# Reading a minibinder interface on RsmD

The target is the bacterial 16S rRNA (guanine(966)-N(2))-methyltransferase RsmD.

Target sequence: MRVIAGSARGRKLKAPKGRLTRPTPGRVREALFSMILPEIKGARVLDLFAGTGALGIEALSRGAASATFVEKDRRVSVVLRQNLAAVGADATVVALEAGRAIDRLTAAGERFDIAFLDPPYASGLLEASLHRLAVRGIVRTLMVCEHSTRQPPPVAPVGWVCARTRAYGDVTLSLFRKGGAA

Starting binder sequence: MVRVHVSRPDGVTVFTFFDDKGYLLVIFIYEGRIYAAFRPAGVSATRSKPAREVTEEEAREMVRAAYRLSR

Modelled complex:
């Protein structure tokens, strides 16, 4: 897959071997970043289930101020770091499970504007992480969930609303924003 | 028919009650507190109420209601 736009446009991103990872199609990534374009420049981004880093790297390429990548799998983390090096990104990688990463980032005083959540399907991790981020209060404006179209969109956590849900074939994006600001 | 999926990632317990048309109820237990949201079948995500903190008794009633509505 390739970076779609911005300073790293056209740079190729490596994927780990095996069938346990599924890349987000380029069409879906383009649609996502079109929907959130006004919010990317200057944003602090959390890529909570980073994989190859495609979402966080695209955000950096389009002018995000920083990105933190969470990826617990050692083999996937190696590929992620290679991709970050290939695009010249100075980014933080946290090699922990999502919940532990959220707690560590909270304890460190880290704050984010946008979080991307693309966990393994049918794991409960999407809902658990979404609600943990809301309770910890470390994401300010937007949480983006990627999930199977066969899975219903997650319920909104306390203080948030589901602002949009859109299916793109087998993949659905569900966007959550602070409910009190509506 | 309601199915239940249970997972316990990183100190959170998640119960998802769902049928073939999507889930009806999600319950999160985190740091001894219970949060629940109910989405009846046919209600879009953008029109669903967010999760709220509930008591154990409220959570049990919501579970019973989910099974009734699934019929």
């Amino acid at each position: 897959m390739r970076v779609i736009a911005g300073s790293a446009r056209g740079r190729k991103l490596k994927a780990p071997k095996g069938r346990l990872t599924r890349p987000t199609p380029g069409r879906v990534r383009e649609a996502l970043f079109s929907m959130i374009l006004p919010e990317i420049k200057g944003a602090r981004v959390l890529d909570l289930f980073a994989g190859t880093g495609a979402l966080g790297i695209e955000a950096l390429s389009r002018g995000a101020a920083s990105a933190t990548f969470v990826e617990k799998d050692r083999r996937v983390s190696v590929v992620l770091r290679q991709n970050l090096a290939a695009v010249g990104a100075d980014a933080t990688v946290v090699a922990l499970e999502a919940g532990r990463a959220i707690d560590r980032l909270t304890a460190a005083g880290e704050r984010f504007d946008i979080a991307f959540l693309d966990p393994p399907y049918a794991s409960g991790l999407l809902e658990a992480s979404l609600h943990r981020l809301a309770v910890r209060g470390i994401v300010r404006t937007l949480m983006v969930c990627e999930h199977s179209t066969r899975q219903p969109p997650p319920v909104a956590p306390v203080g948030w609303v589901c602002a949009r849900t859109r299916a793109y074939g087998d993949v659905t994006l569900s966007l959550f924003r602070k409910g009190g600001a509506a | 028919m309601v199915r239940v999926h249970v997972s316990r990632p990183d100190g959170v317990t998640v119960f998802t009650f769902f049928d073939d048309k999507g889930y009806l109820l999600v319950i999160f237990i985190y740091e001894g507190r219970i949060y629940a949201a109910f989405r009846p079948a046919g209600v879009s995500a953008t029109r669903s109420k967010p999760a709220r903190e509930v008591t154990e008794e409220e959570a049990r009633e919501m579970v019973r209601a989910a099974y009734r509505l699934s019929r």

Every structure and every effect on binding described here comes from computation rather than experiment.

## Round 1: Ser7 and Val26

Problem: The reference, meaning the best design so far, is the starting binder. Its strand residues Ser7 and Val26 respectively graze target Ser123 and Gly124 and rest on target Val155. What follows from aspartate in place of Ser7 and asparagine in place of Val26?

Solution: The variant ranks about level, and the reference stays. Asp7 settles against Gly124, Asn26 only brushes Val155, and binder Tyr23 leaves target Pro152. Small gains and losses may cancel.

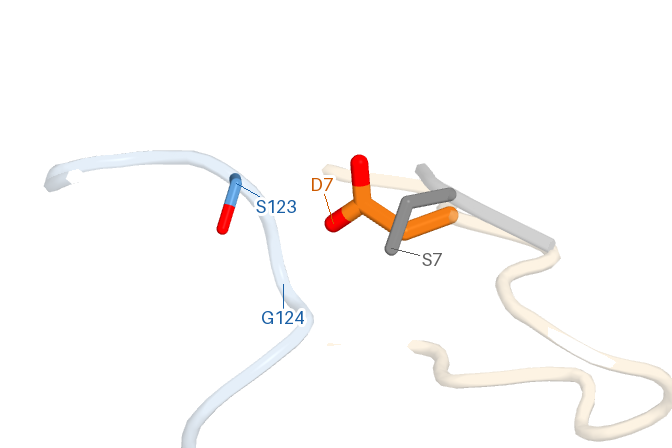
Aspartate in place of Ser7 near target Ser123 and Gly124, with the old side chain gray, the new one orange and target residues blue. Throughout, dashed lines are the polar contacts of just the one model drawn; some don't hold up in repeat predictions, and the text doesn't count them.

## Round 2: Pro50

Problem: Binder Pro50, in a loop, lies against target Ala156. How does glutamate in place of Pro50 fare?

Solution: It is far less likely to bind, by the model, and is dropped. No reliable bound arrangement emerges. Proline probably stiffens the loop beside binder Ala51, which forms a backbone hydrogen bond with Ala156.

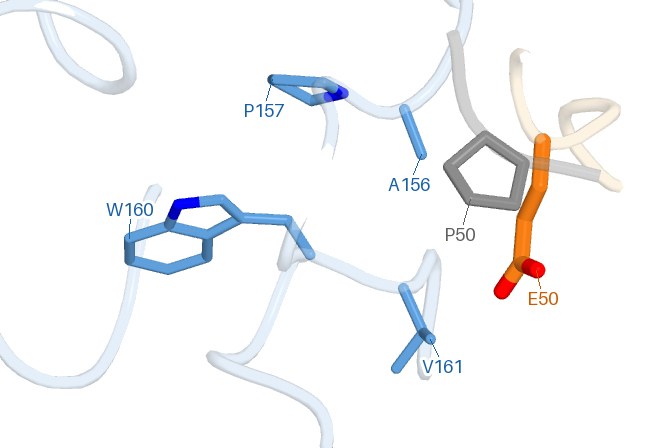
Glutamate in place of Pro50, with target Ala156, Pro157 and Trp160.

## Round 3: Tyr23 and Tyr35

Problem: On the binder's strands, Tyr23 meets target Pro152, and Tyr35 covers target Val135 and Val158. What happens with threonine in place of each?

Solution: The pair comes out far behind in the prediction and is discarded. The binder's placement becomes uncertain. Threonine is likely too short to cover these nonpolar surfaces, though either mutation could be responsible.

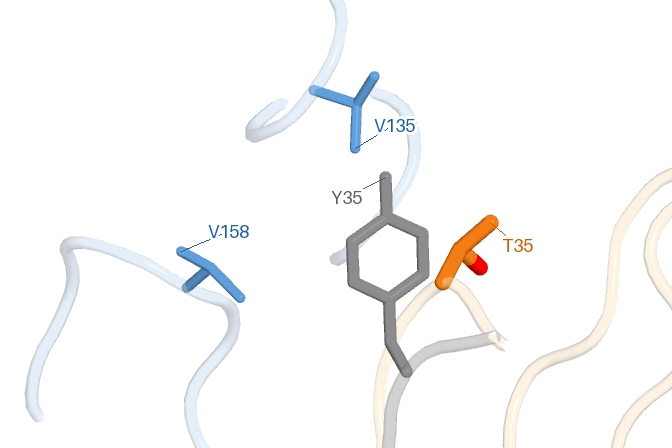
Threonine in place of Tyr35, laid onto the reference's pose, with target Val135 and Val158.

## Round 4: Tyr23 and Pro50

Problem: Binder Tyr23 and Pro50 touch target Pro152 and Ala156, respectively. What is the effect of lysine in place of Tyr23 with glutamine in place of Pro50?

Solution: The design ranks much lower, with no dependable docking, so the reference holds. Both mutations exchange a ring for a flexible polar chain, which may suit this proline-rich target loop poorly.

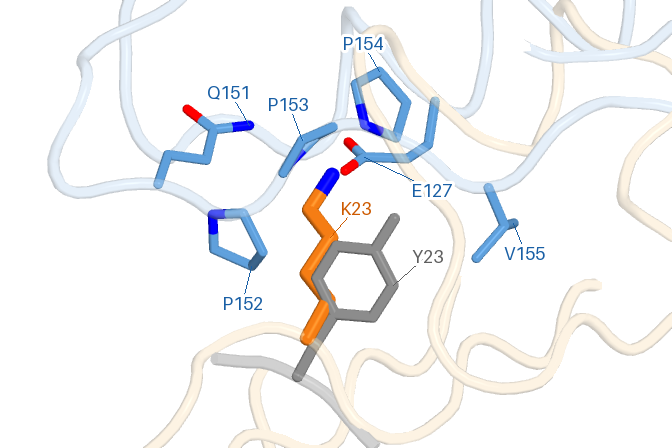
Lysine in place of Tyr23, laid onto the reference's pose, with target Glu127 and Gln151 through Val155.

## Round 5: Arg39

Problem: From a binder strand, Arg39 hydrogen-bonds to the backbone of target Pro153 and Pro154. Can methionine in place of Arg39 do the job?

Solution: The mutation is computed to be unfavorable and is not kept. The model cannot place this variant with confidence. Methionine is long, but its side chain cannot donate hydrogen bonds to backbone carbonyls, which plausibly explains the loss.

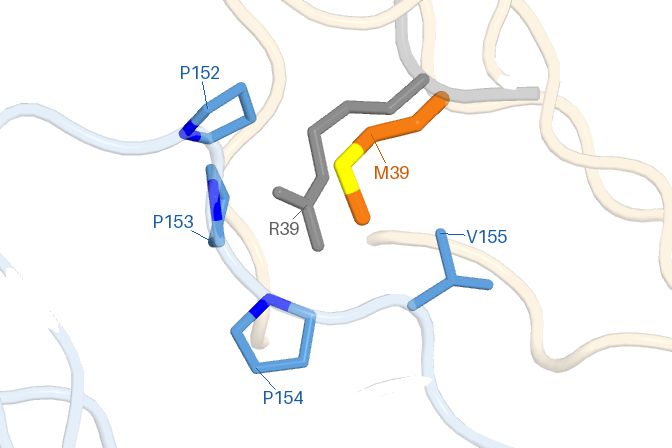
Methionine in place of Arg39, with target Pro152 through Val155.

## Round 6: Ala45

Problem: Binder loop residue Ala45 nestles against target Pro153 and Cys162. What does phenylalanine in place of Ala45 do?

Solution: The variant falls far behind in the prediction and is set aside. Its bound position is unresolved. The site probably has too little room for an aromatic ring.

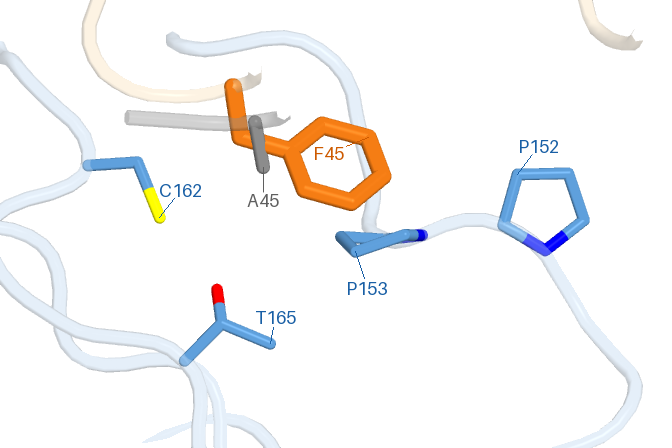
Phenylalanine in place of Ala45, with target Pro153, Cys162 and Thr165.

## Round 7: Tyr23 and Pro50

Problem: Binder Tyr23 leans on target Pro152, and binder Pro50 on target Ala156. How does arginine in place of Tyr23 fare with alanine in place of Pro50?

Solution: This design ranks lower, again without a trustworthy pose, and the reference stands. The drop is smaller than in round 4. Lost ring contacts or a looser loop could account for it.

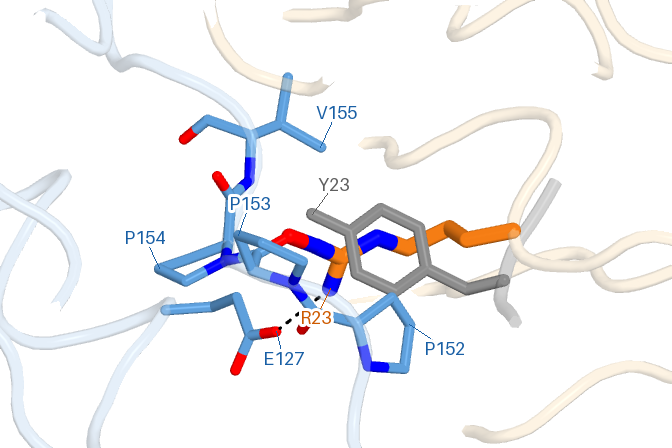
Arginine in place of Tyr23, with target Glu127 and Pro152 through Val155.

## Round 8: Phe18 and Ala45

Problem: Binder Phe18, on a strand, has no lasting target contact, while binder Ala45 touches target Pro153 and Cys162. What results from serine in place of Phe18 and proline in place of Ala45?

Solution: The variant is far more likely to bind, by the model, and becomes the reference with both mutations. Pro45 keeps alanine's contacts and adds target Thr165, while Ser18 stays off the target. Binder Asp10 trades target Gly99 for a salt bridge with Arg100, binder Leu24 gains target Pro152, and binder Val12 loses target Ala128. Compact proline may fill the site and steady its loop, but Ser18 could contribute indirectly.

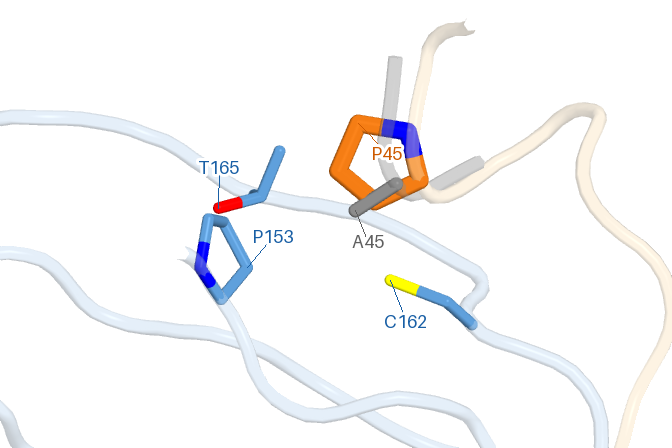
Proline in place of Ala45, with target Pro153, Cys162 and Thr165.

## Round 9: Leu24 and Phe28

Problem: Along one binder strand, Leu24 contacts target Pro152 and Val155, and Phe28 contacts target His131 and Arg132. What about isoleucine in place of Leu24 and methionine in place of Phe28?

Solution: The pair is computed to be unfavorable, leaving the reference unchanged. Ile24 retains only Pro152 and Met28 only His131, while binder Tyr30 loses a hydrogen bond to target Asp103. Thinner packing is a likely cause.

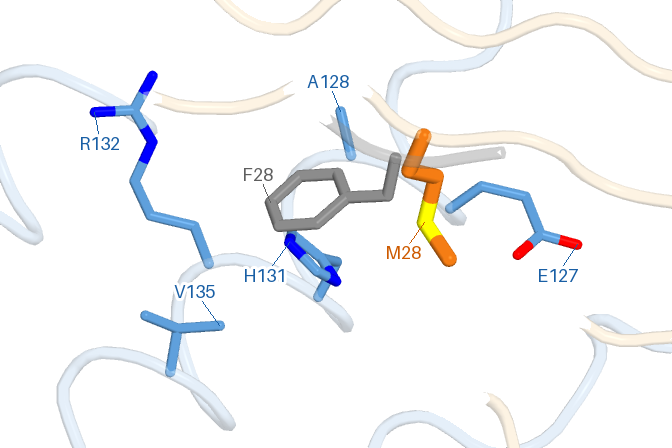
Methionine in place of Phe28, with target His131, Arg132 and Val135.

## Round 10: Arg39 and Ala51

Problem: Binder Arg39 hydrogen-bonds to the backbone of target Pro153. Binder loop residue Ala51 pairs backbone to backbone with target Ala156 and touches Pro157. How do glutamate in place of Arg39 and tyrosine in place of Ala51 perform?

Solution: The design ranks far lower and is dropped. No convincing complex is predicted. Glutamate cannot replace arginine as a hydrogen-bond donor, and tyrosine may crowd the backbone pairing.

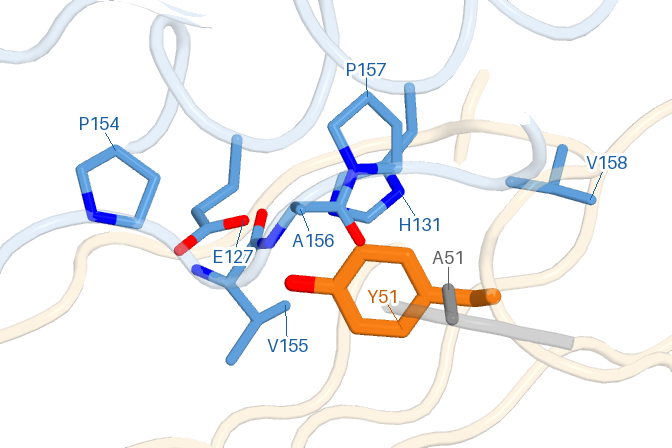
Tyrosine in place of Ala51, laid onto the reference's pose, with target Val155 through Val158.

## Round 11: Tyr35

Problem: Binder Tyr35 spans target Val135, on a helix, and Val158, in a loop. Does valine in place of Tyr35 suit them?

Solution: The variant is much less likely to bind, by the model, and is rejected. It finds no well-defined position on the target. Valine is nonpolar but as short as round 3's threonine, suggesting that this site needs reach.

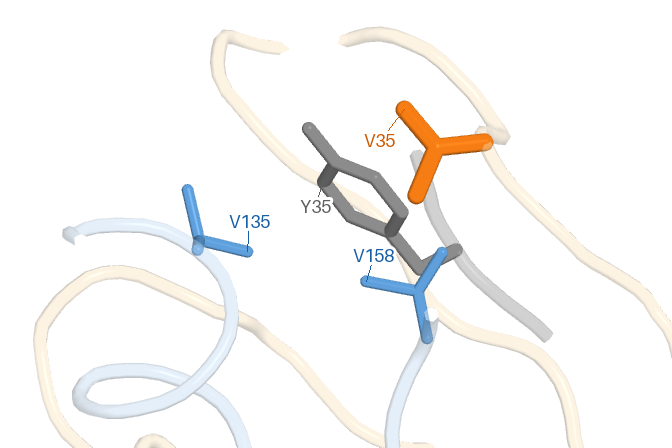
Valine in place of Tyr35, laid onto the reference's pose, with target Val135 and Val158.

## Round 12: Tyr30 and Arg39

Problem: Binder loop residue Tyr30 hydrogen-bonds to target Asp103 and Arg136 and lies against Arg132, Val135 and Arg136. Binder Arg39 bonds to target Pro153's backbone. What follows from phenylalanine in place of Tyr30 and glutamate in place of Arg39?

Solution: The pair comes out far behind in the prediction, so the reference remains. Phe30 keeps the packing and adds target His131 but loses the hydrogen bonds. Glu39 merely touches target Val155, and binder Asp10 gives up its salt bridge with target Arg100. Losing Arg39 is a plausible cause, given round 5, though the mutations are not separated here.

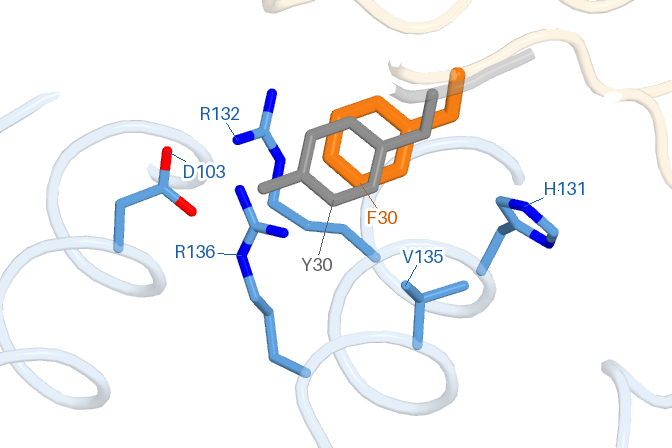
Phenylalanine in place of Tyr30, with target Asp103, Arg132, Val135 and Arg136.

## Round 13: Leu24, Thr46 and Ala51

Problem: Binder Leu24 touches target Pro152 and Val155, binder loop residue Thr46 meets target Cys162 and Arg164, and binder Ala51 adjoins target Ala156 and Pro157. What happens with glycine in place of Leu24, alanine in place of Thr46 and leucine in place of Ala51?

Solution: The combination is computed to be strongly unfavorable and is not retained. Gly24 loses hold of the target, Ala46 just skims Cys162, and binder Asp10's salt bridge disappears. Leu51 preserves the backbone hydrogen bond and adds Val155, but this probably cannot repay the packing removed.

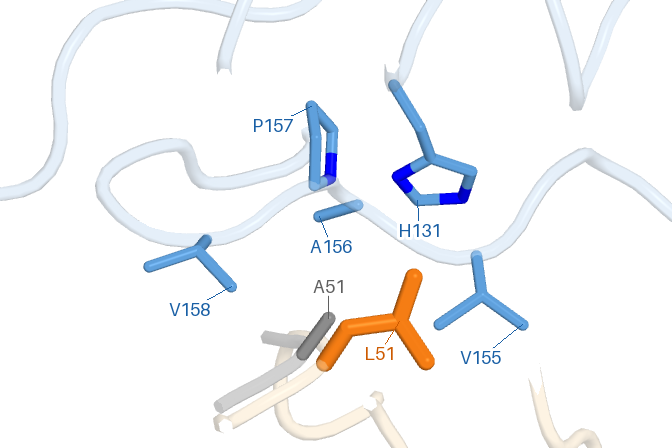
Leucine in place of Ala51, with target Val155, Ala156 and Pro157.

## Round 14: Ile27 and Tyr30

Problem: Binder strand residue Ile27 makes no persistent target contact, whereas binder Tyr30 engages target Asp103, Arg132, Val135 and Arg136. How do valine in place of Ile27 and proline in place of Tyr30 fare?

Solution: The variant comes out ahead in the prediction, and both mutations enter the reference. Val27 reaches target His131, while Pro30 touches only Arg132, so tyrosine's hydrogen bonds appear dispensable. Binder Asp10 returns from target Arg100 to Gly99, Val12 regains target Ala128, and Leu24 leaves target Pro152. Proline may reshape the turn and reseat the strand against the target helix.

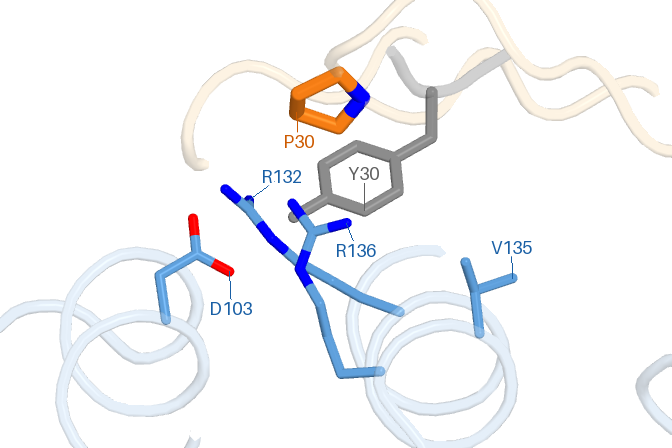
Proline in place of Tyr30, with target Asp103, Arg132, Val135 and Arg136.

## Round 15: Val27 and Glu31

Problem: Binder Val27 rests on target His131, and binder loop residue Glu31 forms a salt bridge with target Arg136. What is the effect of tyrosine in place of Val27 and aspartate in place of Glu31?

Solution: The design ranks much lower and is discarded. Its docking is uncertain. Tyrosine may be too large beside His131, or the shorter aspartate may fall short of Arg136.

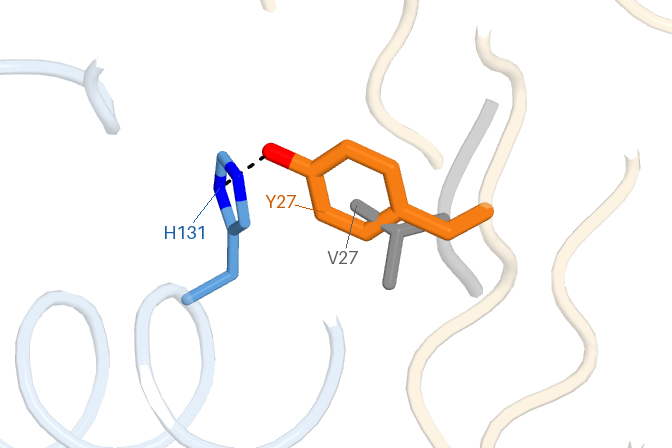
Tyrosine in place of Val27, with target His131.

## Round 16: Val27, Ile29 and Pro45

Problem: Binder Val27 touches target His131, its strand neighbor Ile29 touches His131 and Val135, and binder Pro45 meets target Pro153, Cys162 and Thr165. What results from tyrosine in place of Val27 and methionine in place of both Ile29 and Pro45?

Solution: The variant is far less likely to bind, by the model, and the reference holds. No credible pose emerges. Crowding at position 27 or 45 would fit rounds 15 and 6, but no single mutation can be blamed.

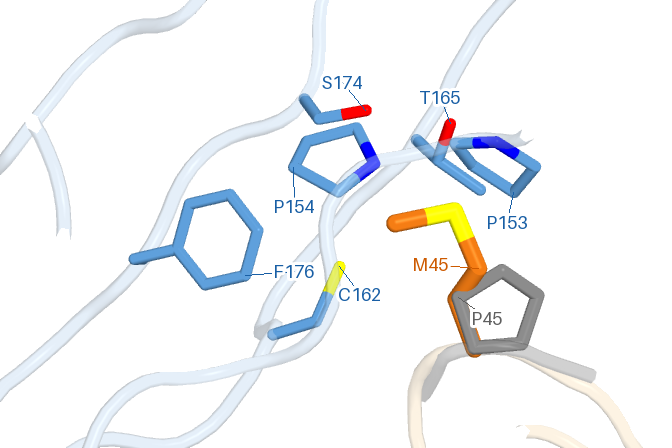
Methionine in place of Pro45, with target Pro153, Cys162 and Thr165.

## Round 17: His5

Problem: His5, on the binder's first strand, lightly brushes target Ala122 and Gly124. What does aspartate in place of His5 do?

Solution: The mutation is computed to be favorable and joins the reference. Asp5 hydrogen-bonds to target Ser123, although binder Ala37 loses target Val155. A short acceptor probably suits this small polar residue better than a loosely placed ring.

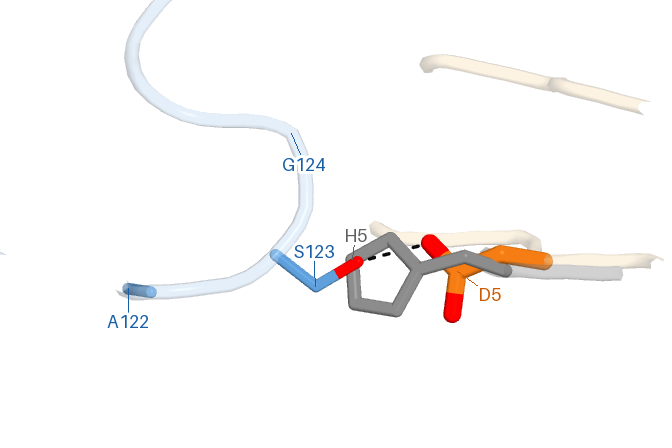
Aspartate in place of His5, with target Ala122, Ser123 and Gly124.

## Round 18: Phe28, Ile29 and Ala66

Problem: Binder Phe28 now has no stable target contact, nor does Ala66 in the binder's helix. Binder Ile29 lies on target His131 and Val135. How do glutamine in place of Phe28, leucine in place of Ile29 and phenylalanine in place of Ala66 fare together?

Solution: The design ranks higher and becomes the reference with all three mutations. Leu29 keeps Val135 and exchanges His131 for target Arg132, which binder Val12 releases. Gln28 and Phe66 stay clear of the target. Leucine may fit the helix better, but the contacts alone do not explain the gain.

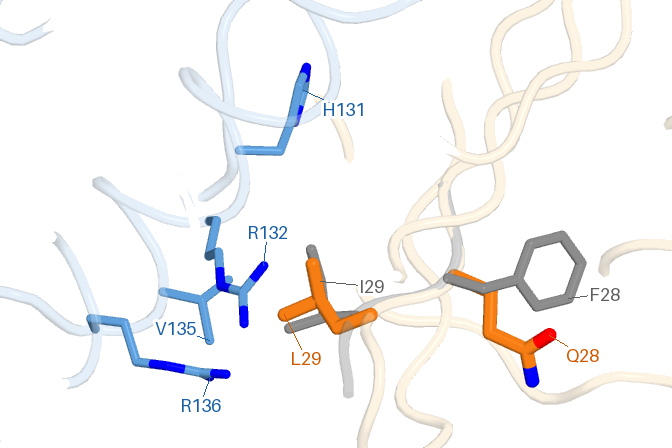
Leucine in place of Ile29 and glutamine in place of Phe28, with target His131, Arg132, Val135 and Arg136.

## The resulting design

The round 18 design is the best overall, ranking far higher than the start with a confidently predicted interface. It carries Asp5, Ser18, Val27, Gln28, Leu29, Pro30, Pro45 and Phe66.

Final binder sequence: MVRVDVSRPDGVTVFTFSDDKGYLLVVQLPEGRIYAAFRPAGVSPTRSKPAREVTEEEAREMVRAFYRLSR

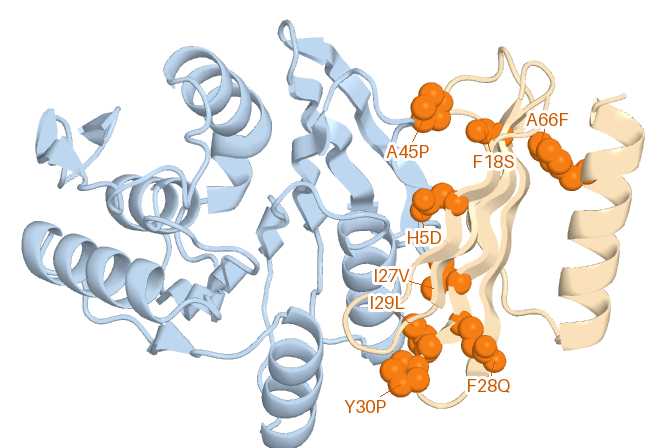
The final complex, with the target pale blue, the binder pale orange and side chains that differ from the start as orange spheres.

## What the predictions favor against RsmD

Along the target helix from Leu125 to Arg136, the predictions favor modest nonpolar side chains. Binder Pro9, Val12 and Val14 gather around target Ala128, while binder Leu25, Val27, Leu29 and Pro30 cover the stretch from target Glu127 to Val135. Binder Tyr35 supplies the reach to span target Val135 and Val158.

At the target's proline-rich loop and the strand beyond, the favored set is a ring at binder position 23, a long hydrogen-bond donor at 39, and prolines at 45 and 50. Binder Thr46 meets target Cys162 and Arg164, and binder Ala51 pairs with target Ala156's backbone. Around the edges, binder Asp5 bonds to target Ser123, Asp10 to Gly99's backbone, and Glu31 to Arg136.

Single mutations argue against a short side chain at binder position 35, losing the donor at 39, a bulky ring at 45 and glutamate at 50. Replacing Tyr23 or putting tyrosine at 27 also looks best avoided, though that evidence comes only from combined mutations.